# Editing a minibinder against RimM

The target is ribosome maturation factor RimM from Bacillota.

Target sequence: MNRNNLLKILKNCEKNKEIVRIYLKYEDNYYYYIPIKINEEFFLGTEEEDFLLDGYSIRRIKDIKSAEPRDDLTSTIIKEEGLLENLIIPEIDLNSWENIFSSLSKINQNIIIEDEYNEEFWIGKIIDIKRDYILFKHFDADGIWSEEPIKIGYNIVTSITFNSRYVDVFSKYV

Starting binder sequence: MTDRLERYQEALAQLIAKHHGLSEELAERLLDHAREHGVSLEEVYRFLTAPPPGEKVTPAEVEAFMARHR

The two are predicted to dock like this:
């Protein structure tokens, strides 16, 4: 799908508070989001799964292969149940990776950063924000914090998840 | 369920198994059951941490929890 048509679909779903189905370039799976904020480079949305709106995700527009509105019973139920009425809009500056991570550091909660091309993810806190990377202190599947922060280059980040139920529960074990 | 959410649940099952002395298989079943029946992750955590200090939920108690939550 060409870029202009993709952005038009995403912005229309944002305006109408509609669920969008997003297909990614690097996998066959799709995700359901309600778009919150979109520009030429970045997408911020809340994720829909099984009639639940759970957490926020930031993705690069360039990783999106195509998008289409979800026009089905689930979309109707979400509107009729008033689930959108409780949606809190996070204050994220989408103008650059530096601005995104600066906004996220103010939340002072753990976040998930992913490199989905390599099926890797890290859960933790931003320690420092540099021109081309962040320093990120993370914990493993045993709930043990790394001794040293790792460098995460902006170029590998495919997804950031924050304020989700998974992040909250993971955080209870550290 | 998407591949990403499966990875999250797998990682969470490992944390639960490690900290509560359960098998990873039982922890995964508990998380699947909770999602299917609308039991929140907070409720699951509260159940797993309900025993007094030094005690843990047994596998039988996990099975009973799942049976109670339709």
């Amino acid at each position: 799908m060409n870029r202009n048509n993709l952005l038009k679909i995403l912005k229309n779903c944002e305006k109408n508070k509609e669920i969008v189905r997003i297909y990614l370039k690097y996998e066959d799976n799709y995700y359901y989001y309600i778009p919150i904020k979109i520009n030429e480079e970045f997408f911020l949305g809340t994720e829909e799964e099984d009639f639940l709106l759970d957490g926020y995700s930031i993705r690069r527009i360039k990783d999106i292969k195509s998008a289409e509105p979800r026009d089905d019973l689930t979309s109707t139920i979400i509107k009729e149940e008033g689930l959108l009425e409780n949606l809190i809009i996070p204050e994220i500056d989408l103008n650059s990776w530096e601005n995104i991570f600066s906004s996220l550091s103010k939340i002072n909660q753990n976040i998930i950063i992913e490199d989905e091309y390599n099926e890797e993810f890290w859960i933790g806190k931003i320690i420092d924000i540099k021109r081309d990377y962040i320093l990120f202190k993370h914990f493993d599947a045993d709930g043990i914090w790394s001794e040293e922060p790792i460098k995460i280059g902006y170029n590998i980040v495919t997804s950031i998840t924050f304020n989700s139920r998974y992040v909250d529960v993971f955080s209870k074990y550290v | 369920m998407t591949d990403r959410l499966e990875r999250y649940q797998e990682a969470l099952a490992q944390l639960i198994a490690k900290h509560h002395g359960l098998s990873e298989e039982l922890a995964e079943r508990l998380l699947d059951h909770a999602r299917e029946h609308g039991v929140s992750l907070e409720e699951v955590y509260r159940f797993l941490t309900a025993p007094p200090p030094g005690e843990k939920v047994t596998p039988a108690e996990v099975e009973a929890f799942m049976a109670r939550h339709r």

All structures and binding outcomes here come from computation rather than measurement.

## Leu12Thr and Leu15Asn

Are Leu12Thr and Leu15Asn in the binder bad news for binding?

Yes, predicted binding suffers greatly, and the starting design remains the current lead. Both leucines, in the binder's first helix, rest against target Phe170 and Tyr173. The candidate has no reliable placement, plausibly because polar replacements cover these rings poorly.

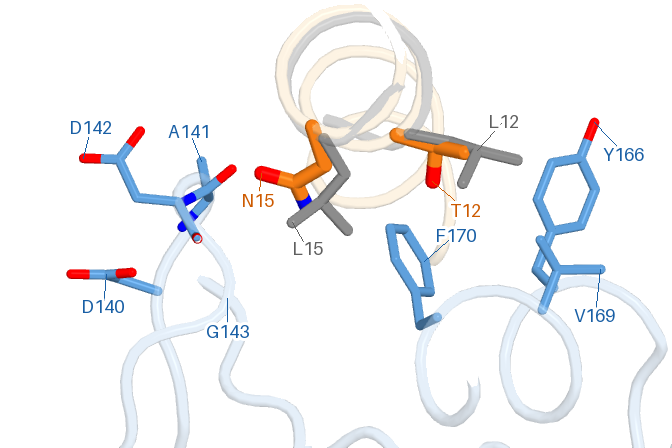
Leu12Thr and Leu15Asn overlaid on the earlier pose near target Ala141, Val169 and Phe170, with old side chains gray, new ones orange and target residues blue. Only one of the repeated predictions is pictured each time, with dashes for its possible hydrogen bonds; the text counts only contacts that most of the models share.

## Gln9Tyr and Leu41Met

Is Gln9Tyr with Leu41Met beneficial, detrimental or neutral?

Strongly detrimental, the prediction says. Binder Gln9 only grazes target Tyr166, while Leu41, in the binder's third helix, lies against target Arg165, Tyr166 and Val169. Either replacement might crowd this patch, but no dependable complex emerges to show it.

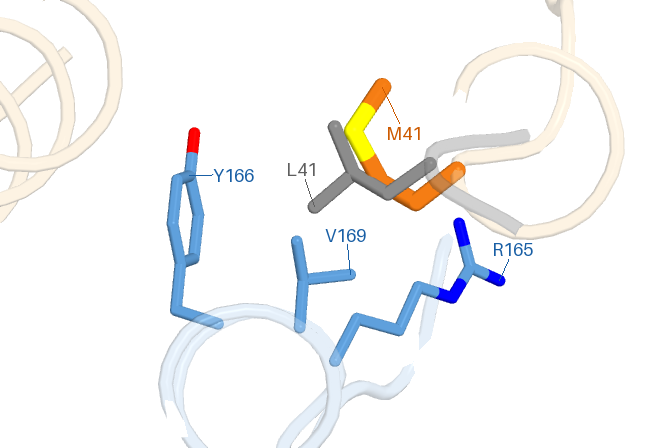
Leu41Met overlaid on the earlier pose beside target Arg165, Tyr166 and Val169.

## Asp3Tyr, Leu5Phe, Leu12Lys and Lys18Pro

Do Asp3Tyr, Leu5Phe, Leu12Lys and Lys18Pro sacrifice binding strength?

Yes, much predicted strength is lost, and the candidate's placement is uncertain. Leu12Lys would bring a charge among target Val169, Phe170 and Tyr173. Lys18Pro could distort the first helix where it meets target Asp142. Neither suspect is tested alone.

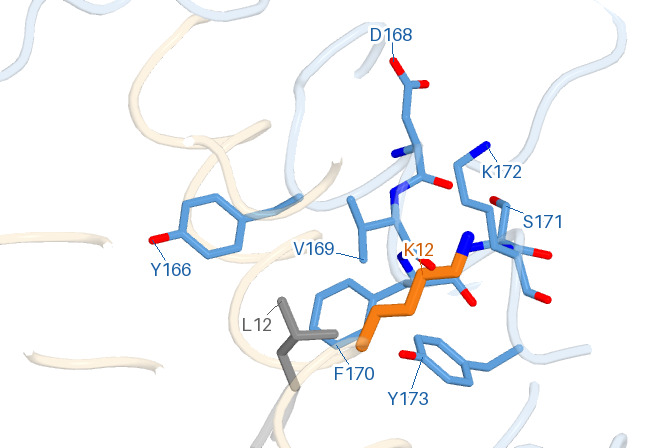
Leu12Lys overlaid on the earlier pose near target Val169, Phe170 and Tyr173.

## Leu15Phe and Leu41Tyr

Do Leu15Phe and Leu41Tyr compromise recognition of the target?

Yes, modelled recognition is compromised. Binder Phe15 reaches target Phe139 and Asp140 but leaves Asp142, while binder Tyr41 keeps only target Tyr166. Binder Tyr8 also loses target Phe170, suggesting that the bulkier rings disturb neighboring packing.

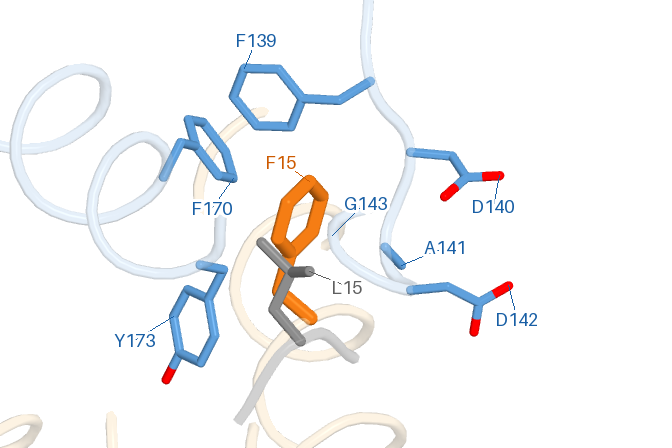
Leu15Phe among target Phe139, Asp140, Ala141, Phe170 and Tyr173.

## Met1His, Asp3Arg, Tyr8Arg and His20Arg

Do Met1His, Asp3Arg, Tyr8Arg and His20Arg leave the target bound more firmly than the current lead does?

No, far less firmly in the prediction, with no trustworthy pose. Binder Tyr8 nestles among target Ile112, Phe121, Tyr166 and Phe170 and hydrogen-bonds to Glu114 and Thr161. Arginine probably suits this largely hydrophobic pocket poorly, though replacing binder His20, which hydrogen-bonds to target Tyr173, may also matter.

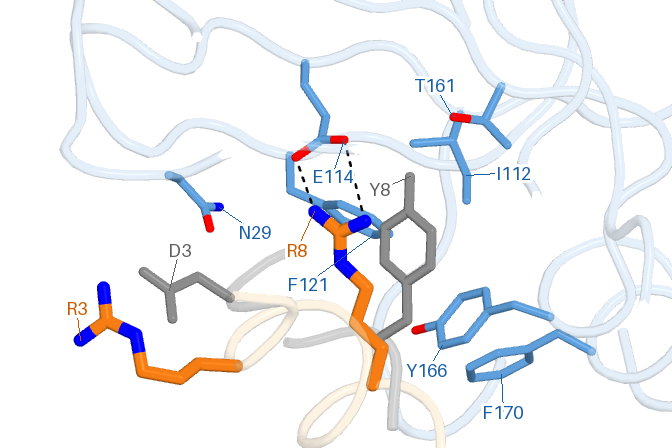
Tyr8Arg and Asp3Arg with target Asn29, Ile112, Glu114, Phe121 and Tyr166.

## Leu5Met and Arg7Tyr

Frankly, are Leu5Met and Arg7Tyr bad news for binding?

Yes, computed binding suffers. Binder Tyr7 still touches target Phe121 but cannot keep arginine's salt bridge to target Glu114. Binder Met5 merely brushes target Tyr166, where leucine packs. Either loss could contribute.

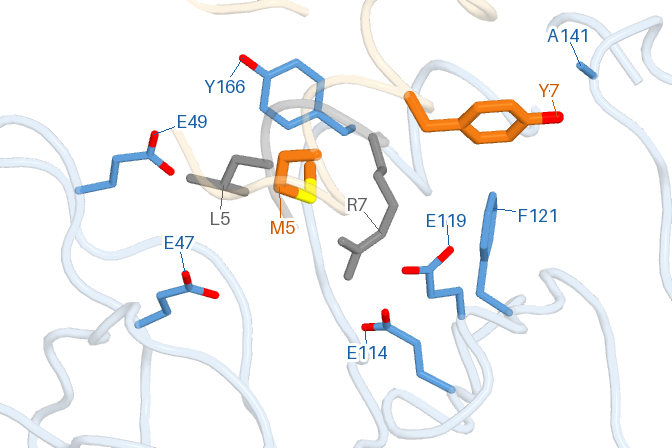
Arg7Tyr and Leu5Met with target Glu114, Phe121 and Tyr166.

## Ala11Lys and His20Ser

Which word fits Ala11Lys with His20Ser: beneficial, detrimental or neutral?

Detrimental, as modelled. Binder Lys11 keeps target Phe170 and adds Phe121, but binder Ser20 loses histidine's hydrogen bond and packing with target Tyr173. Serine may be too short, and lysine's charge may be costly beside aromatic rings.

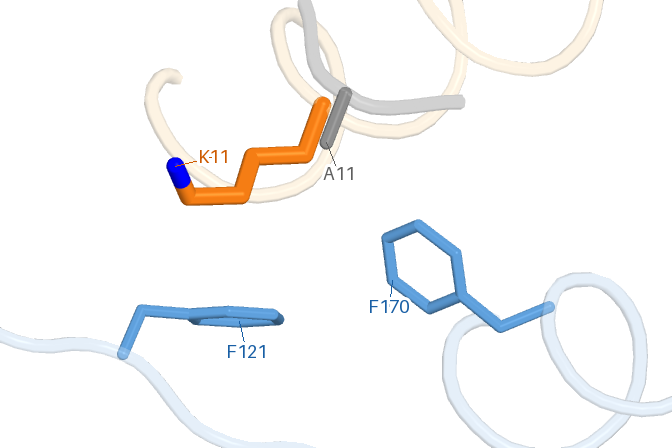
Ala11Lys beside target Phe121 and Phe170.

## Arg4Tyr, Ala11Val, Leu15Tyr and Leu41Met

Is binding strength sacrificed by Arg4Tyr, Ala11Val, Leu15Tyr and Leu41Met?

Yes, predicted strength falls sharply. Arg4Tyr removes the charge that pairs with target Glu47 and Glu114, while the other edits reshape side chains facing target Tyr166 or Phe170. Without a credible pose, the cause stays unresolved.

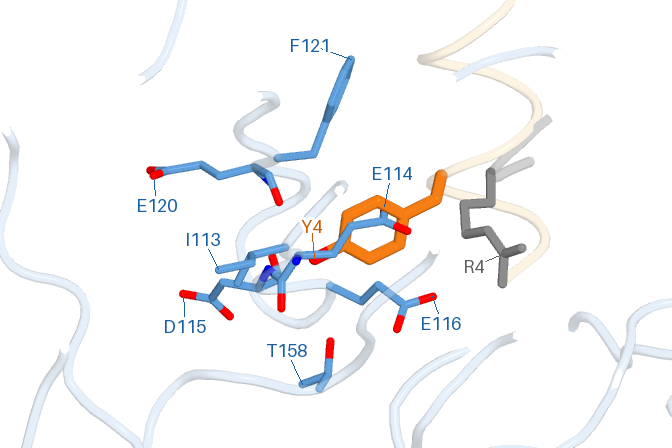
Arg4Tyr overlaid on the earlier pose near target Glu114, Glu116 and Phe121.

## Arg4Tyr, Ala11Tyr, His19Val and Tyr45Thr

Do Arg4Tyr, Ala11Tyr, His19Val and Tyr45Thr compromise recognition?

Yes, predicted recognition is severely compromised, and the candidate cannot be placed reliably. In the current lead, His19 and Tyr45 both touch target Tyr173, and Tyr45 also meets target Lys172. Smaller residues might uncover that edge, but the new tyrosines could equally be responsible.

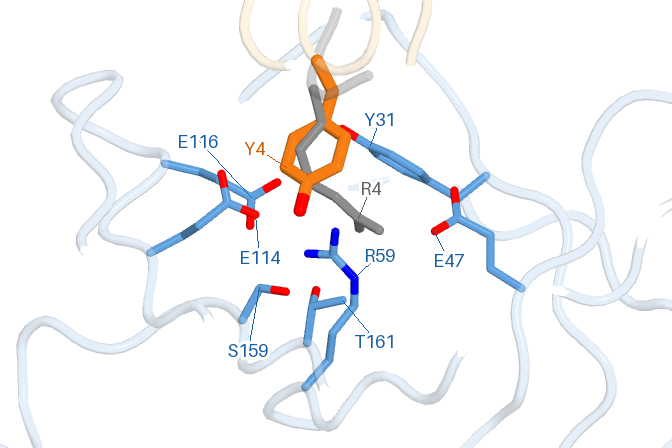
Arg4Tyr overlaid on the earlier pose near target Tyr31, Glu47, Arg59 and Glu114.

## His20Trp and Tyr45Trp

Is the target held more firmly with His20Trp and Tyr45Trp?

No, the expected hold is far weaker, with no convincing bound arrangement. Both original residues contact target Tyr173, the histidine with a hydrogen bond. Two tryptophans may be too bulky to share that ring.

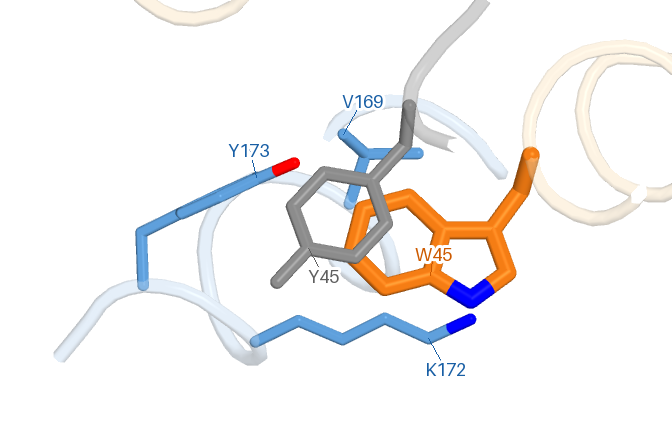
Tyr45Trp beside target Val169, Lys172 and Tyr173.

## Arg4Ser, Leu15Phe, Lys18Leu and Tyr45Glu

Do Arg4Ser, Leu15Phe, Lys18Leu and Tyr45Glu spell bad news for binding?

Yes, predicted binding suffers greatly. The edits remove positive charges near target Glu47, Glu114 and Asp142, add bulk beside Phe170 and withdraw a ring from Lys172 and Tyr173. The resulting pose is too uncertain to separate these effects.

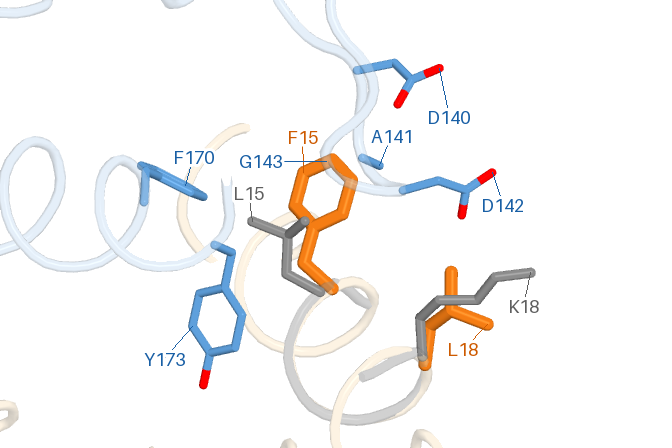
Leu15Phe and Lys18Leu overlaid on the earlier pose near target Asp142, Phe170 and Tyr173.

## Leu5Ile, Leu12Ile, Lys18Leu and His19Met

Are Leu5Ile, Leu12Ile, Lys18Leu and His19Met together beneficial, detrimental or neutral?

Highly detrimental in the prediction, which yields no dependable placement. Binder Leu5 and Leu12 lie along the target helix bearing Tyr166 and Phe170. Isoleucine branches nearer the backbone, so shape may matter as well as hydrophobicity, although the edits facing target Asp142 and Tyr173 cloud that reading.

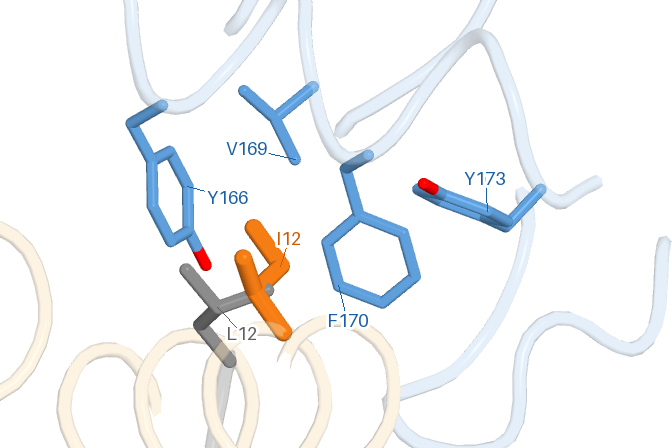
Leu12Ile among target Tyr166, Val169, Phe170 and Tyr173.

## Asp3Pro and Leu41Val

Do Asp3Pro and Leu41Val sacrifice binding strength?

No, predicted strength improves, and this candidate becomes the current lead. Binder Pro3 settles against target Asn29, which aspartate only skims, and proline is often tolerated at a helix's start. Binder Val41 retains target Arg165, Tyr166 and Val169.

Elsewhere, binder Arg7 gains a salt bridge to target Glu116, and binder His19 a hydrogen bond to the backbone of target Asp142. Neither edit can be credited alone.

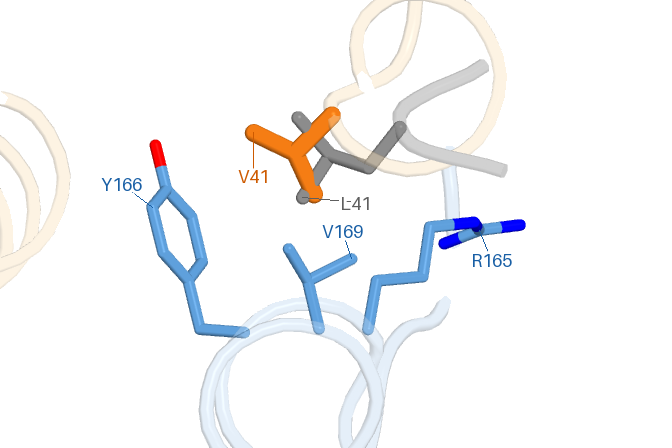
Leu41Val beside target Arg165, Tyr166 and Val169.

## His19Val and Glu42Ala

Is recognition compromised by His19Val and Glu42Ala?

Yes, modelled recognition declines, so neither edit is kept. Binder Val19 still touches target Tyr173, but its side chain cannot hydrogen-bond to the backbone of target Asp142. Glu42Ala, in the third helix, removes a salt bridge to target Arg165. These losses apparently outweigh any relief of repulsion from target Asp168.

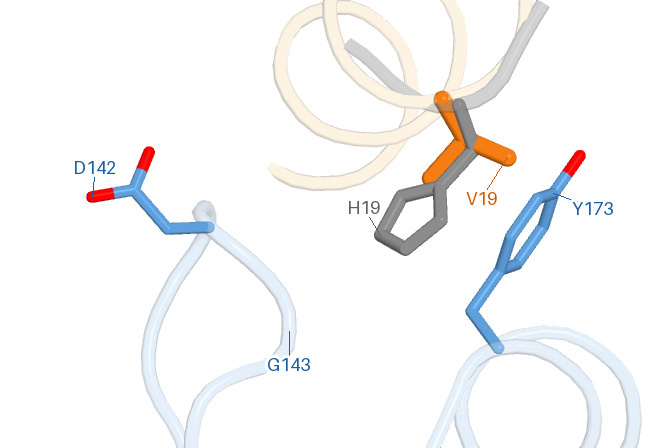
His19Val with target Asp142, Gly143 and Tyr173.

## Leu5Glu and Tyr8Trp

Do Leu5Glu and Tyr8Trp leave the target bound more firmly than the current lead does?

Yes, more firmly by prediction, and both carry forward. Binder Trp8 loses tyrosine's hydrogen bonds but keeps its packing partners and now also packs against target Thr161. The larger ring may fill the pocket better.

Binder Glu5 gives up target Tyr166 and sits near the like-charged target Glu49. That makes tryptophan the likelier contributor, though no candidate isolates it.

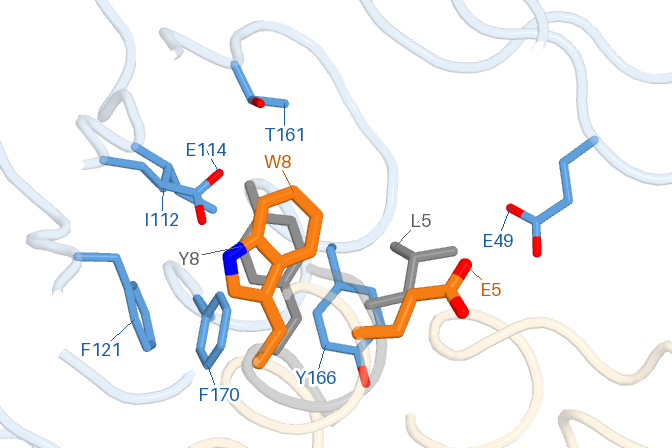
Tyr8Trp and Leu5Glu with target Glu49, Ile112, Phe121, Thr161 and Tyr166.

## Arg4Gln, Ala11Phe, Val41Leu and Thr49Ser

Plainly put, are Arg4Gln, Ala11Phe, Val41Leu and Thr49Ser bad news for binding?

No, good news: predicted binding rises, and all four are kept. Where alanine touches only target Phe170, binder Phe11 also reaches target Phe121, Ile123, Phe139, Asp140 and Ala141, plausibly filling a hydrophobic hollow. Binder Gln4 trades a salt bridge with target Glu47 for hydrogen bonds to Tyr31, Glu114 and Ser159, and removes a positive charge near target Arg59.

Restored binder Leu41 has the same partners as valine, and binder Ser49 makes no lasting target contact. Binder Glu5 now forms a salt bridge with target Arg165 and a hydrogen bond with Tyr166. Each edit's share of the gain is unknown.

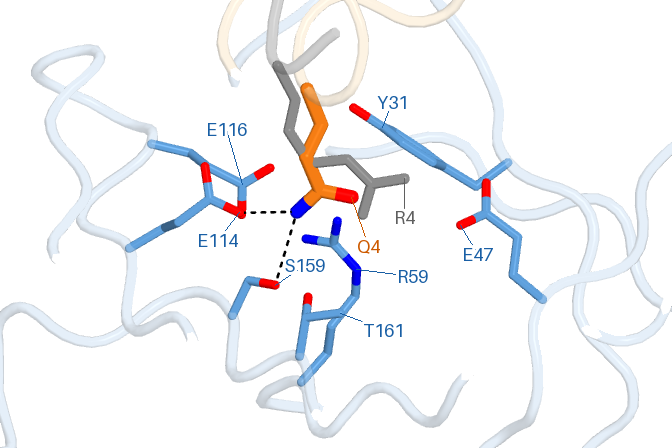
Arg4Gln among target Tyr31, Glu47, Arg59, Glu114 and Ser159.

## The resulting design

This last candidate is the overall best, with a confidently modelled interface and far better predicted binding than the start. It carries Asp3Pro, Arg4Gln, Leu5Glu, Tyr8Trp, Ala11Phe and Thr49Ser.

Final binder sequence: MTPQEERWQEFLAQLIAKHHGLSEELAERLLDHAREHGVSLEEVYRFLSAPPPGEKVTPAEVEAFMARHR

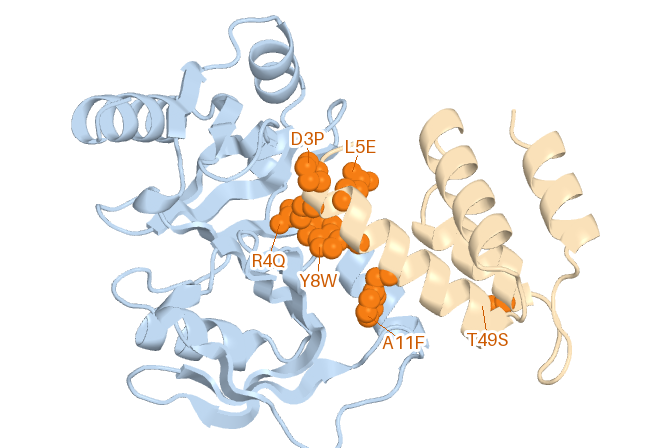
The final complex, with the target pale blue, the binder pale orange and side chains that differ from the start as orange spheres.

## What RimM wants from a binder

The predictions favor a first helix with large aromatics, Trp8 and Phe11, against target Phe121 and Phe170. Binder Leu12 and Leu15 continue that hydrophobic face, and leucine or valine at binder position 41 covers target Arg165, Tyr166 and Val169.

Around this core, they favor Pro3 at the binder's helix start and matched polar partners: binder Gln4 and Arg7 for target Glu114, and binder Glu5 for target Arg165. Binder His19, His20 and Tyr45 surround target Tyr173.

They disfavor candidates that put charged or small polar residues in the core, place aromatic rings at binder positions 15 or 41, remove binder Arg7's charge, or replace the residues around target Tyr173. Because edits always come in groups, each single-position preference remains an inference.